Scientist: What surface does this antibody Fv cover on its target, the sulfurtransferase complex subunit TusD from a Gammaproteobacteria bacterium?

Colleague: One face of a helix and the loops beside it, where hydrophobic side chains lie among charged ones. All structures and binding outcomes here are computed predictions, not assay results.

Scientist: The target sequence is: MTTFVCINNLSDFSNDLESPKIFVKERLSGEKISGLFFYSNAVNEFLNEARLTEWLEYSLSEEIPVYACRNSLIKRNISEKINPLINVVGLGQLIEGVLNNNKTIVIGSL

The starting antibody is: VH: QVQLQESGPGLVKPSETLSLTCTVSGGSDPNSVYLYTWIRQSPGKGLEWIGHINDEKVTKYNPSLKSRLTISIDTSKTQFSLKLSSVTAADTAIYYCVRDDLVKLTDIWGQGTMVTVSS VL: DIQMTQSPSSLSASVGDRVTITCQASQDIPGMLNWYQQKPGKAPKLLIYDADNLQTGVPSRFSGSGSGTDFTFTISSLQPEDIATYFCQHFDIKQQAFGGGTKVEIK

Modelled complex:
Amino acid sequence: MTTFVCINNLSDFSNDLESPKIFVKERLSGEKISGLFFYSNAVNEFLNEARLTEWLEYSLSEEIPVYACRNSLIKRNISEKINPLINVVGLGQLIEGVLNNNKTIVIGSL
Amino acid sequence: QVQLQESGPGLVKPSETLSLTCTVSGGSDPNSVYLYTWIRQSPGKGLEWIGHINDEKVTKYNPSLKSRLTISIDTSKTQFSLKLSSVTAADTAIYYCVRDDLVKLTDIWGQGTMVTVSS
Amino acid sequence: DIQMTQSPSSLSASVGDRVTITCQASQDIPGMLNWYQQKPGKAPKLLIYDADNLQTGVPSRFSGSGSGTDFTFTISSLQPEDIATYFCQHFDIKQQAFGGGTKVEIK
Repeated sequence: MTTFVCINNLSDFSNDLESPKIFVKERLSGEKISGLFFYSNAVNEFLNEARLTEWLEYSLSEEIPVYACRNSLIKRNISEKINPLINVVGLGQLIEGVLNNNKTIVIGSL
Repeated sequence: QVQLQESGPGLVKPSETLSLTCTVSGGSDPNSVYLYTWIRQSPGKGLEWIGHINDEKVTKYNPSLKSRLTISIDTSKTQFSLKLSSVTAADTAIYYCVRDDLVKLTDIWGQGTMVTVSS
Repeated sequence: DIQMTQSPSSLSASVGDRVTITCQASQDIPGMLNWYQQKPGKAPKLLIYDADNLQTGVPSRFSGSGSGTDFTFTISSLQPEDIATYFCQHFDIKQQAFGGGTKVEIK
């Protein structure tokens, strides 16, 4: 049983030093995660080089793909070439994530 | 400046274990993310990915080799190793170690070491 | 698993010619598509990362393009020092794969 995770807002991330592993453990404990899809304001995580590096390390170590919504990046004037190992994708990937997983969890204030 | 150097026996008998070590000198950037990779090149096959390991010791192996393969890295990240069991003549190749910088999108290769599997 | 089919396996061209090498992935690739140059007796050298980005110090006559499954590497004006074997590489955190290589020779 697998879970696709959609994240729309981390601007109120109350612990700026909170690692991706701790964030996921605290909010998604017990889930078998197939992917993390960042959209809307959550793509701002990728503006900060230290945060980008932490998500890349998380993706590598946990073997969980990290996706960034292309349209959300464009709307915020963020380069689509942030790092090729962070997967910049369109809404088709969101649809596939919902359809190919047993459940979808949405994280954020929207 | 960072350098990688492969070391190990150049001749291995069939059915034995091939064992190589890559020594990484020149340090690392604490703000980067590294991947440590083994690649081989045989005269008839070109370049073949063997597997890789990250700083947290998570490994990925080429499925064709997975049952015979172990890659490891020491805690200081100055050495990582390859063990390939039950070798045959098909494992004769030049073996390269590589450190990939996943933030800067650069790589550093060792010069390669020839391993021959022969009686 | 993703497999890379590279063509041609070899080619012969004159100095100044435009050389084109292609790679086709068995499916849309995650991560990136890289191009390497290998001269005899040397380790491969990264020329192009993520389809179309020149690595530092690589001459501008080298270029790459493509996305999804179809990728192209081009030498706009072949030079004598470009005699080498060229490889494409799919690079991802889960898997890496190389094309079969293209040996480039001068007529």

Numbering runs sequentially along each chain. Where do the two meet?

Colleague: Heavy V33, L35, N54, E56 and V58, with light I93, cover the target's helix from E57 to S61. Heavy L102 and L105 and light M32, D50 and F91 surround the target loop carrying P84 and L85. Salt bridges join heavy E56, heavy K60 and light D52 to target K21, E63 and K81, respectively.

Scientist: Taking that as the parent sequence, is the mutant with heavy L35G + light D50Y + light I93Y a tighter or a looser binder?

Colleague: Far looser, by prediction. In the parent, heavy L35 and light I93 lean on target L60, and light D50 on P84. Glycine removes a side chain while the tyrosines add bulk, but the mutant has no dependable placement, so the cause is unresolved.

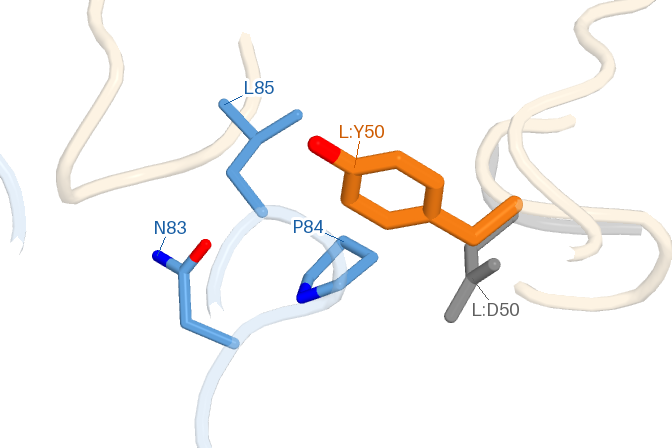
Light D50Y, laid onto the parent's pose near target N83, P84 and L85, with the old side chain gray, the new one orange and target residues blue. Throughout, dashed lines are the polar contacts of just the one model drawn; the discussion ignores those that don't recur across predictions.

Scientist: With light M32W, would the antibody hold on more firmly?

Colleague: No, far less firmly in the prediction. This CDR-L1 methionine rests against target P84, and with tryptophan no clear binding arrangement emerges. A flexible chain probably fits around the proline more easily than a broad, rigid ring.

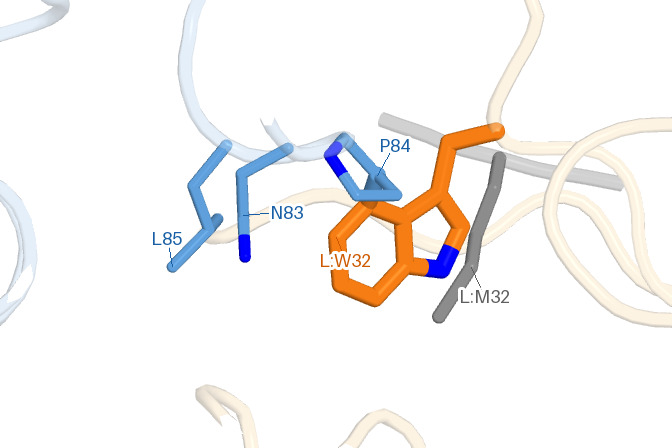
Light M32W beside target N83, P84 and L85.

Scientist: Does heavy E56Y reduce binding?

Colleague: No, it increases predicted binding, and this becomes the parent sequence. The CDR-H2 glutamate pairs with target K21 and hydrogen-bonds to S61, but sits near the like-charged E57. Tyrosine instead lies against E57, L60 and S61. Meanwhile, heavy L35 and N54 lose their packing on L60, and N54 switches its hydrogen bond from S61 to the L60 backbone. Added helix coverage and relief of repulsion plausibly outweigh the losses.

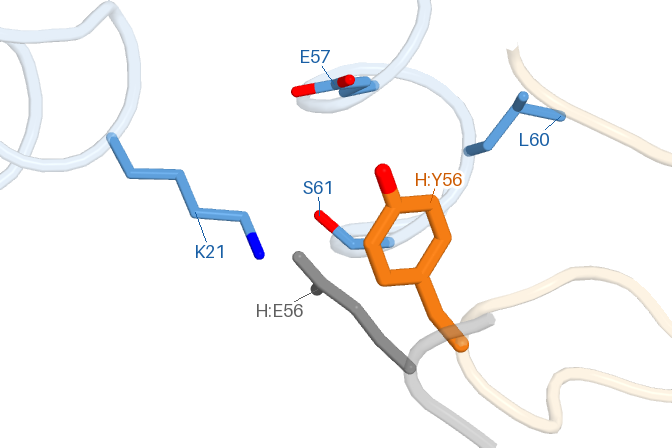
Heavy E56Y with target K21, E57, L60 and S61.

Scientist: Is heavy N31Q + heavy Y56L + light D50L an upgrade?

Colleague: No, a large predicted downgrade, with the docking left uncertain. Heavy N31 only grazes target T53, but heavy Y56 covers the helix, and light D50 lies by P84 and hydrogen-bonds to the K81 backbone. Losing the ring or the aspartate could each matter.

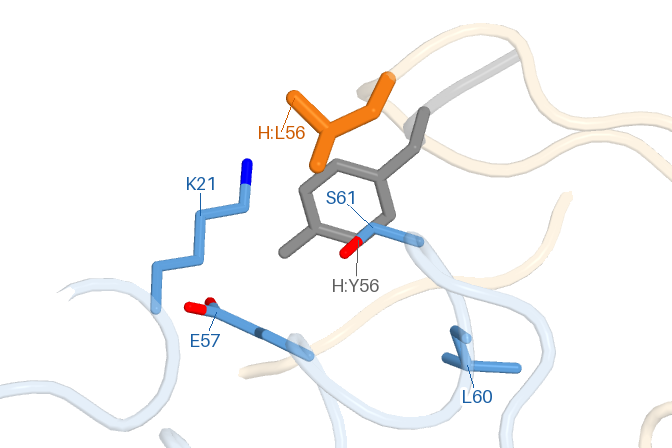
Heavy Y56L with target K21, E57, L60 and S61.

Scientist: How would you classify heavy L105V: enhancing, neutral or detrimental?

Colleague: Strongly detrimental to predicted affinity. This CDR-H3 leucine presses on target P84, and the mutant cannot be placed reliably. Valine is also hydrophobic but is shorter and branches nearer the backbone, so reach and shape seem to count.

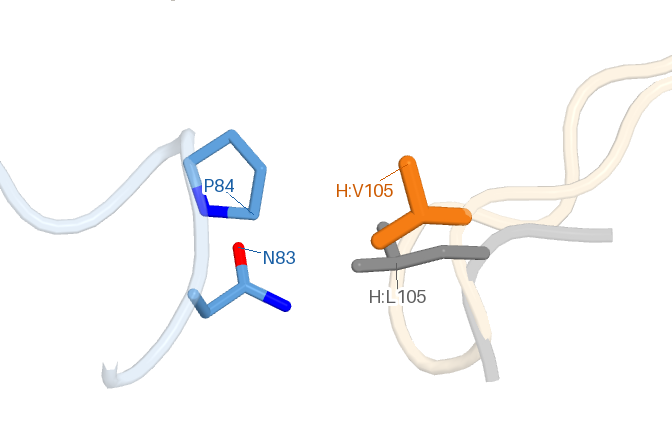
Heavy L105V beside target N83 and P84.

Scientist: Does heavy N31H + N54F + D55N bind more tightly or more loosely?

Colleague: Much more tightly, as modelled, and it becomes the parent sequence. In CDR-H2, F54 trades asparagine's backbone hydrogen bond for packing against target L60 and S61. N55 hydrogen-bonds to S61, where aspartate has no lasting contact. Heavy V58 also settles on S61, Y56 leaves the helix, and position 31 still only brushes T53. A ring against leucine with a polar partner for serine makes chemical sense, though no replacement can take sole credit.

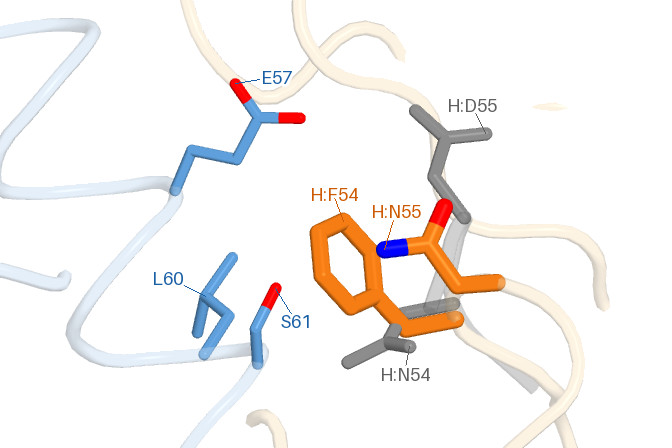
Heavy N54F + D55N with target E57, L60 and S61.

Scientist: Would heavy F54E + heavy K57T + light G31L give a firmer hold?

Colleague: No, a far weaker predicted hold, with no trustworthy pose. Glutamate puts charge where heavy F54 meets target L60. Threonine removes the positive charge of heavy K57, which lies on S61 and pairs with E62. Leucine adds bulk where light G31 skims P84 and L85. Any of these could contribute.

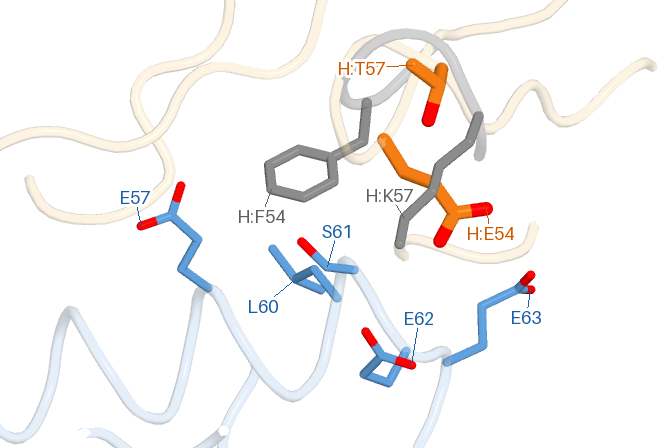
Heavy F54E + K57T, laid onto the parent's pose, with target E57, L60, S61, E62 and E63.

Scientist: Does heavy F54D + K60G + L105F reduce binding?

Colleague: Yes, predicted binding falls sharply, and the arrangement is unresolved. Three contacts are at stake together: the ring against target L60, the lysine's salt bridge to E63, and the leucine's fit against P84.

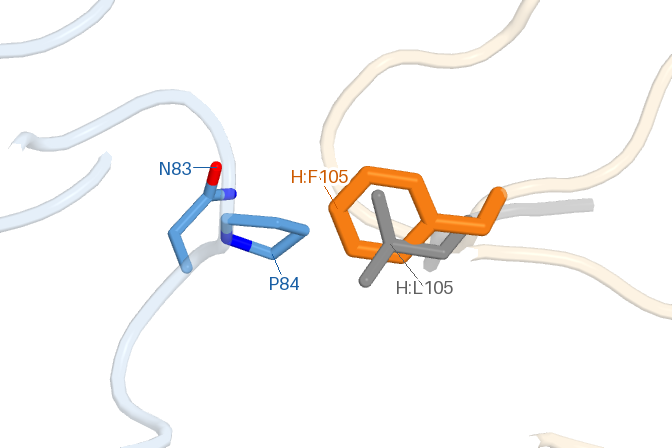
Heavy L105F beside target N83 and P84.

Scientist: Is heavy F54Y + heavy V103S + light D92M an upgrade?

Colleague: No, a large downgrade in the prediction, and the antibody sits differently. Heavy Y54 meets target L60 and L85 instead of L60 and S61. Heavy V103 rests on T53, whereas serine just brushes P84, and light position 92 loses its faint touch on L85. Keeping an aromatic at heavy 54 does not by itself preserve the pose.

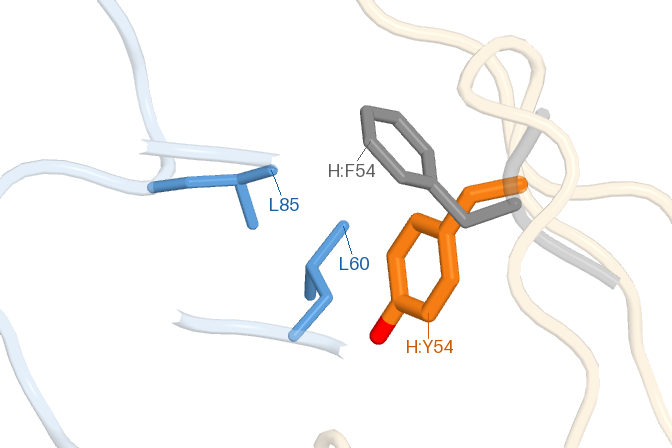
Heavy F54Y with target L60 and L85, the old binder laid onto the new pose.

Scientist: On this parent sequence, is light M32W enhancing, neutral or detrimental?

Colleague: Detrimental, by prediction. Tryptophan keeps methionine's contact with target P84 and reaches L85 too, so the contacts don't explain the loss. The ring may simply be an awkward fit.

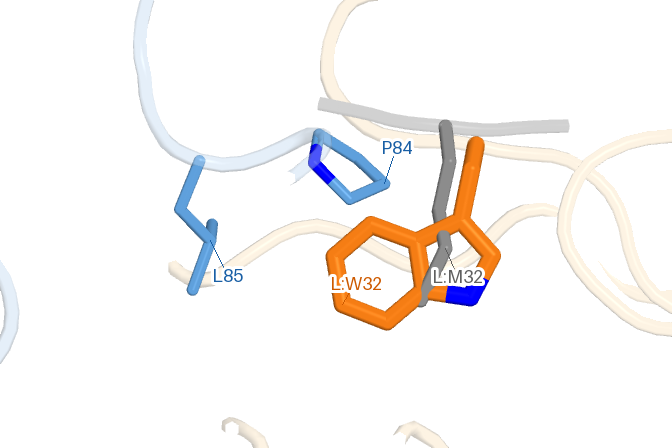
Light M32W beside target P84 and L85.

Scientist: Is heavy L102F + light G31T + light N53L tighter or looser?

Colleague: Predicted to be far looser, without a settled pose. In CDR-H3, L102 lies against target L85 while its backbone hydrogen-bonds to N83, and a ring might disturb both. Light G31 and N53 touch the target only lightly, but their replacements cannot be cleared of blame.

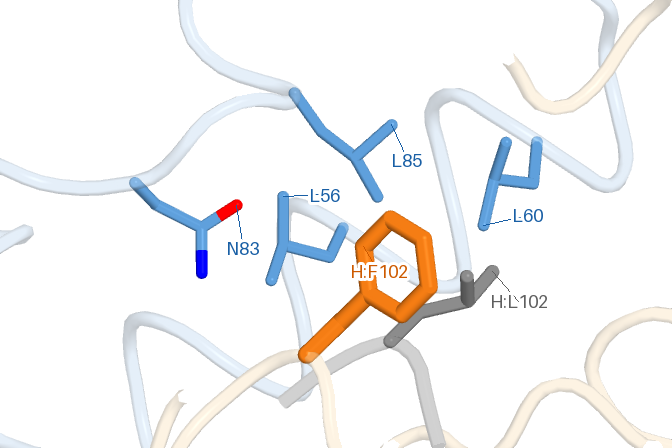
Heavy L102F with target L56, L60, N83 and L85.

Scientist: Would light M32W + Q55E + I93Q hold the target more firmly?

Colleague: No, much less firmly, as computed. W32 still meets target P84, Q93 still meets L60, and position 55 has no lasting contact either way. The contacts leave this unexplained, although the tryptophan is already unfavorable alone.

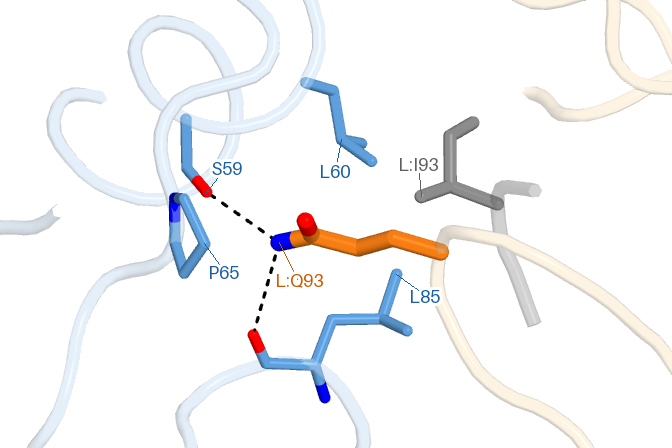
Light I93Q with target S59, L60, P65 and L85.

Scientist: Does heavy V58H + L102Y + L105Y reduce binding?

Colleague: Yes, greatly, in the prediction, and no convincing complex forms. Heavy V58 fits against target S61 and E63, while the leucines meet L85 and P84. Putting rings at all three positions may overcrowd the interface.

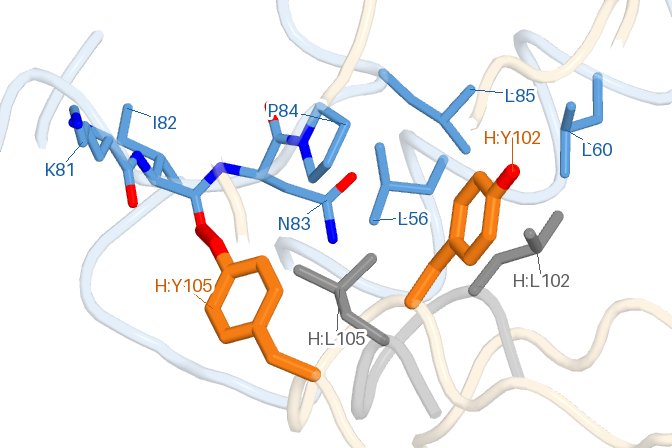
Heavy L102Y + L105Y with target L56, L60 and the loop from K81 to L85.

Scientist: Is heavy F54E + heavy V58I + light G31T an upgrade?

Colleague: No, a steep predicted downgrade, with the placement in doubt. An acid again replaces the ring on target L60, near the acidic E57 and E63. That is a plausible cause, but the added bulk at heavy 58, by S61, and light 31, by P84, could also matter.

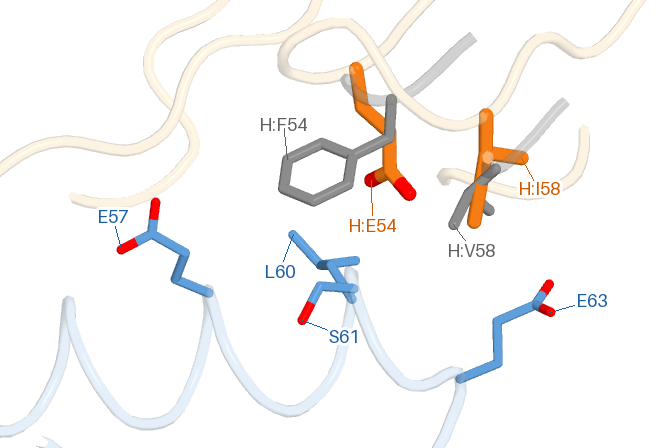
Heavy V58I + F54E with target E57, L60, S61 and E63.

Scientist: How would you classify light N53R?

Colleague: Neutral for predicted affinity. This CDR-L2 asparagine only grazes target K81, and so does arginine. The position seems peripheral enough to tolerate a like charge. The parent sequence stays.

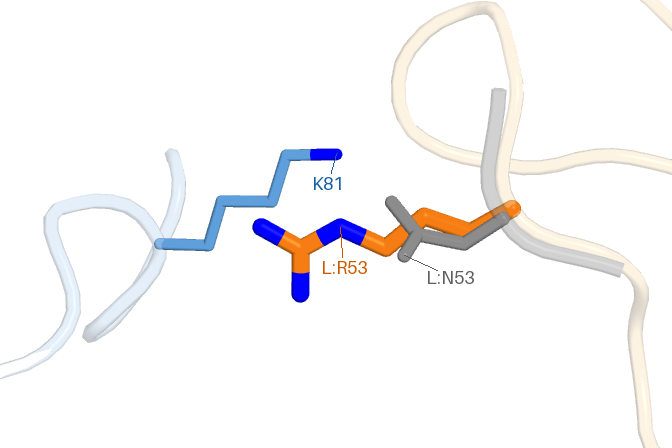
Light N53R beside target K81.

Scientist: And is light N53Q tighter or looser?

Colleague: Neither; predicted affinity roughly matches the parent's. The longer amide makes the same glancing contact with target K81, so it is not carried forward.

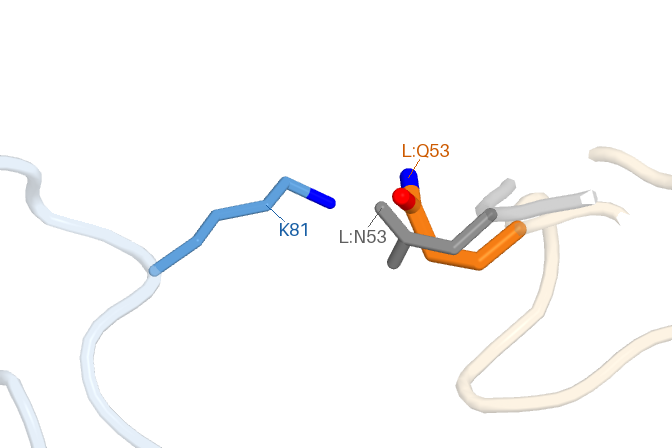
Light N53Q beside target K81.

Scientist: With heavy H31N + heavy Y56E + light I93R, would the hold be firmer?

Colleague: Yes, firmer by prediction, and this becomes the parent sequence. Both heavy replacements restore starting residues. Position 31 still skims target T53, and position 56 has no steady contact before or after, so the tyrosine seems dispensable with F54 present. In CDR-L3, arginine exchanges isoleucine's packing on L60 for light touches on S59, L60, E63, I64, P65 and L85, while heavy L102 gains packing on L60. That rearrangement, or positive charge near E63, may help, but neither is isolated.

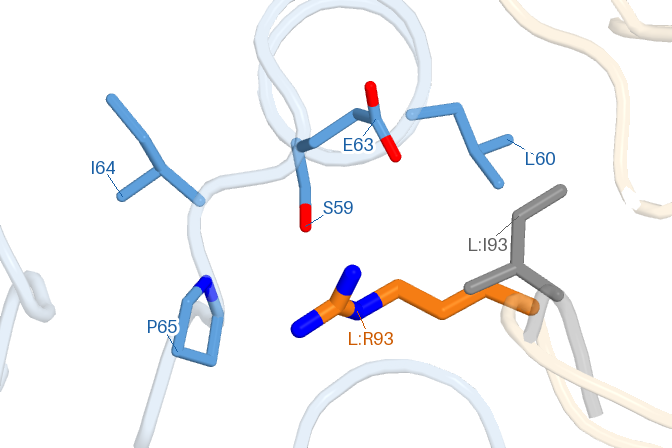
Light I93R with target S59, L60, E63, I64 and P65.

Scientist: Does heavy N31L + heavy K60R + light F91W reduce binding?

Colleague: Yes, it reduces predicted binding. Heavy L31 still only brushes target T53, and heavy R60 keeps the salt bridge to E63. Light W91 presses on L85, which phenylalanine merely grazes, and light R93 gains hydrogen bonds to S59. However, heavy L102 loses its packing on L60, which may cost more than those additions return.

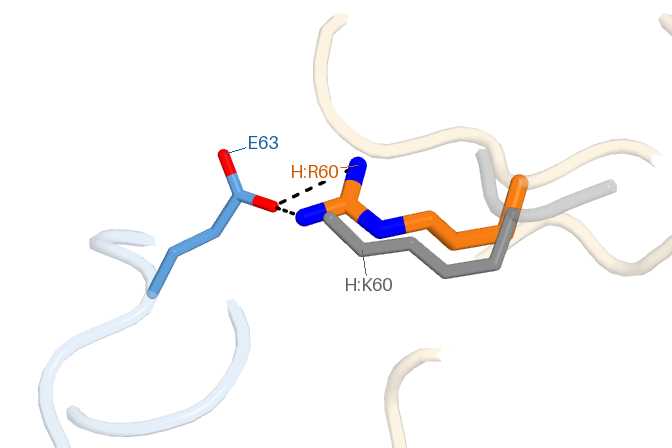
Heavy K60R beside target E63.

Scientist: Which design comes out best overall?

Colleague: The one differing from the start by heavy N54F + heavy D55N + light I93R. It is predicted to bind far better, with a confidently modelled interface. Its sequence is: VH: QVQLQESGPGLVKPSETLSLTCTVSGGSDPNSVYLYTWIRQSPGKGLEWIGHIFNEKVTKYNPSLKSRLTISIDTSKTQFSLKLSSVTAADTAIYYCVRDDLVKLTDIWGQGTMVTVSS VL: DIQMTQSPSSLSASVGDRVTITCQASQDIPGMLNWYQQKPGKAPKLLIYDADNLQTGVPSRFSGSGSGTDFTFTISSLQPEDIATYFCQHFDRKQQAFGGGTKVEIK

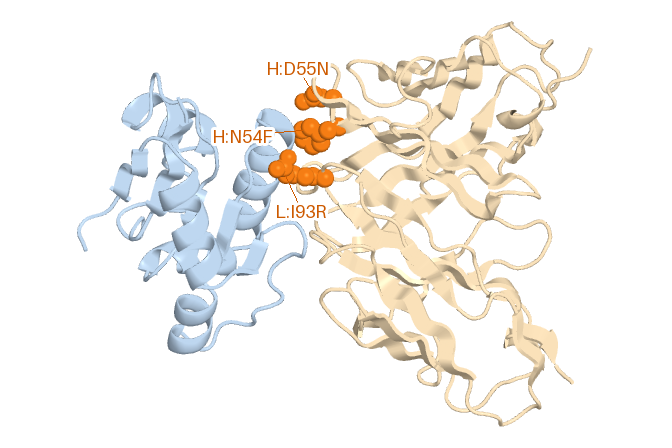
The final complex, with the target pale blue, the binder pale orange and side chains that differ from the start as orange spheres.

Scientist: So what does this target want from a binder?

Colleague: The predictions favor hydrophobic cover on the helix: heavy F54 over target L60 and S61, with heavy V33 on E57, V58 on S61 and E63, and V103 on T53. On the neighboring loop they favor non-aromatic side chains of the right reach. Heavy L105 and light M32 meet P84, while heavy L102 spans L60 and L85 and bonds to N83 through its backbone.

At the edges they favor complementary charge, with heavy K60 facing target E63 and light D50 and D52 facing K81. Heavy N55 and light R93 belong to improving combinations, though their separate worth is unknown, and light 53 tolerates arginine or glutamine without gain.

The clearest things to avoid are tryptophan at light 32 and valine at heavy 105. Acids at heavy 54 and rings at heavy 102 or 105 also look unfavorable, though they appear only alongside other replacements. Extra contacts alone do not guarantee better predicted binding.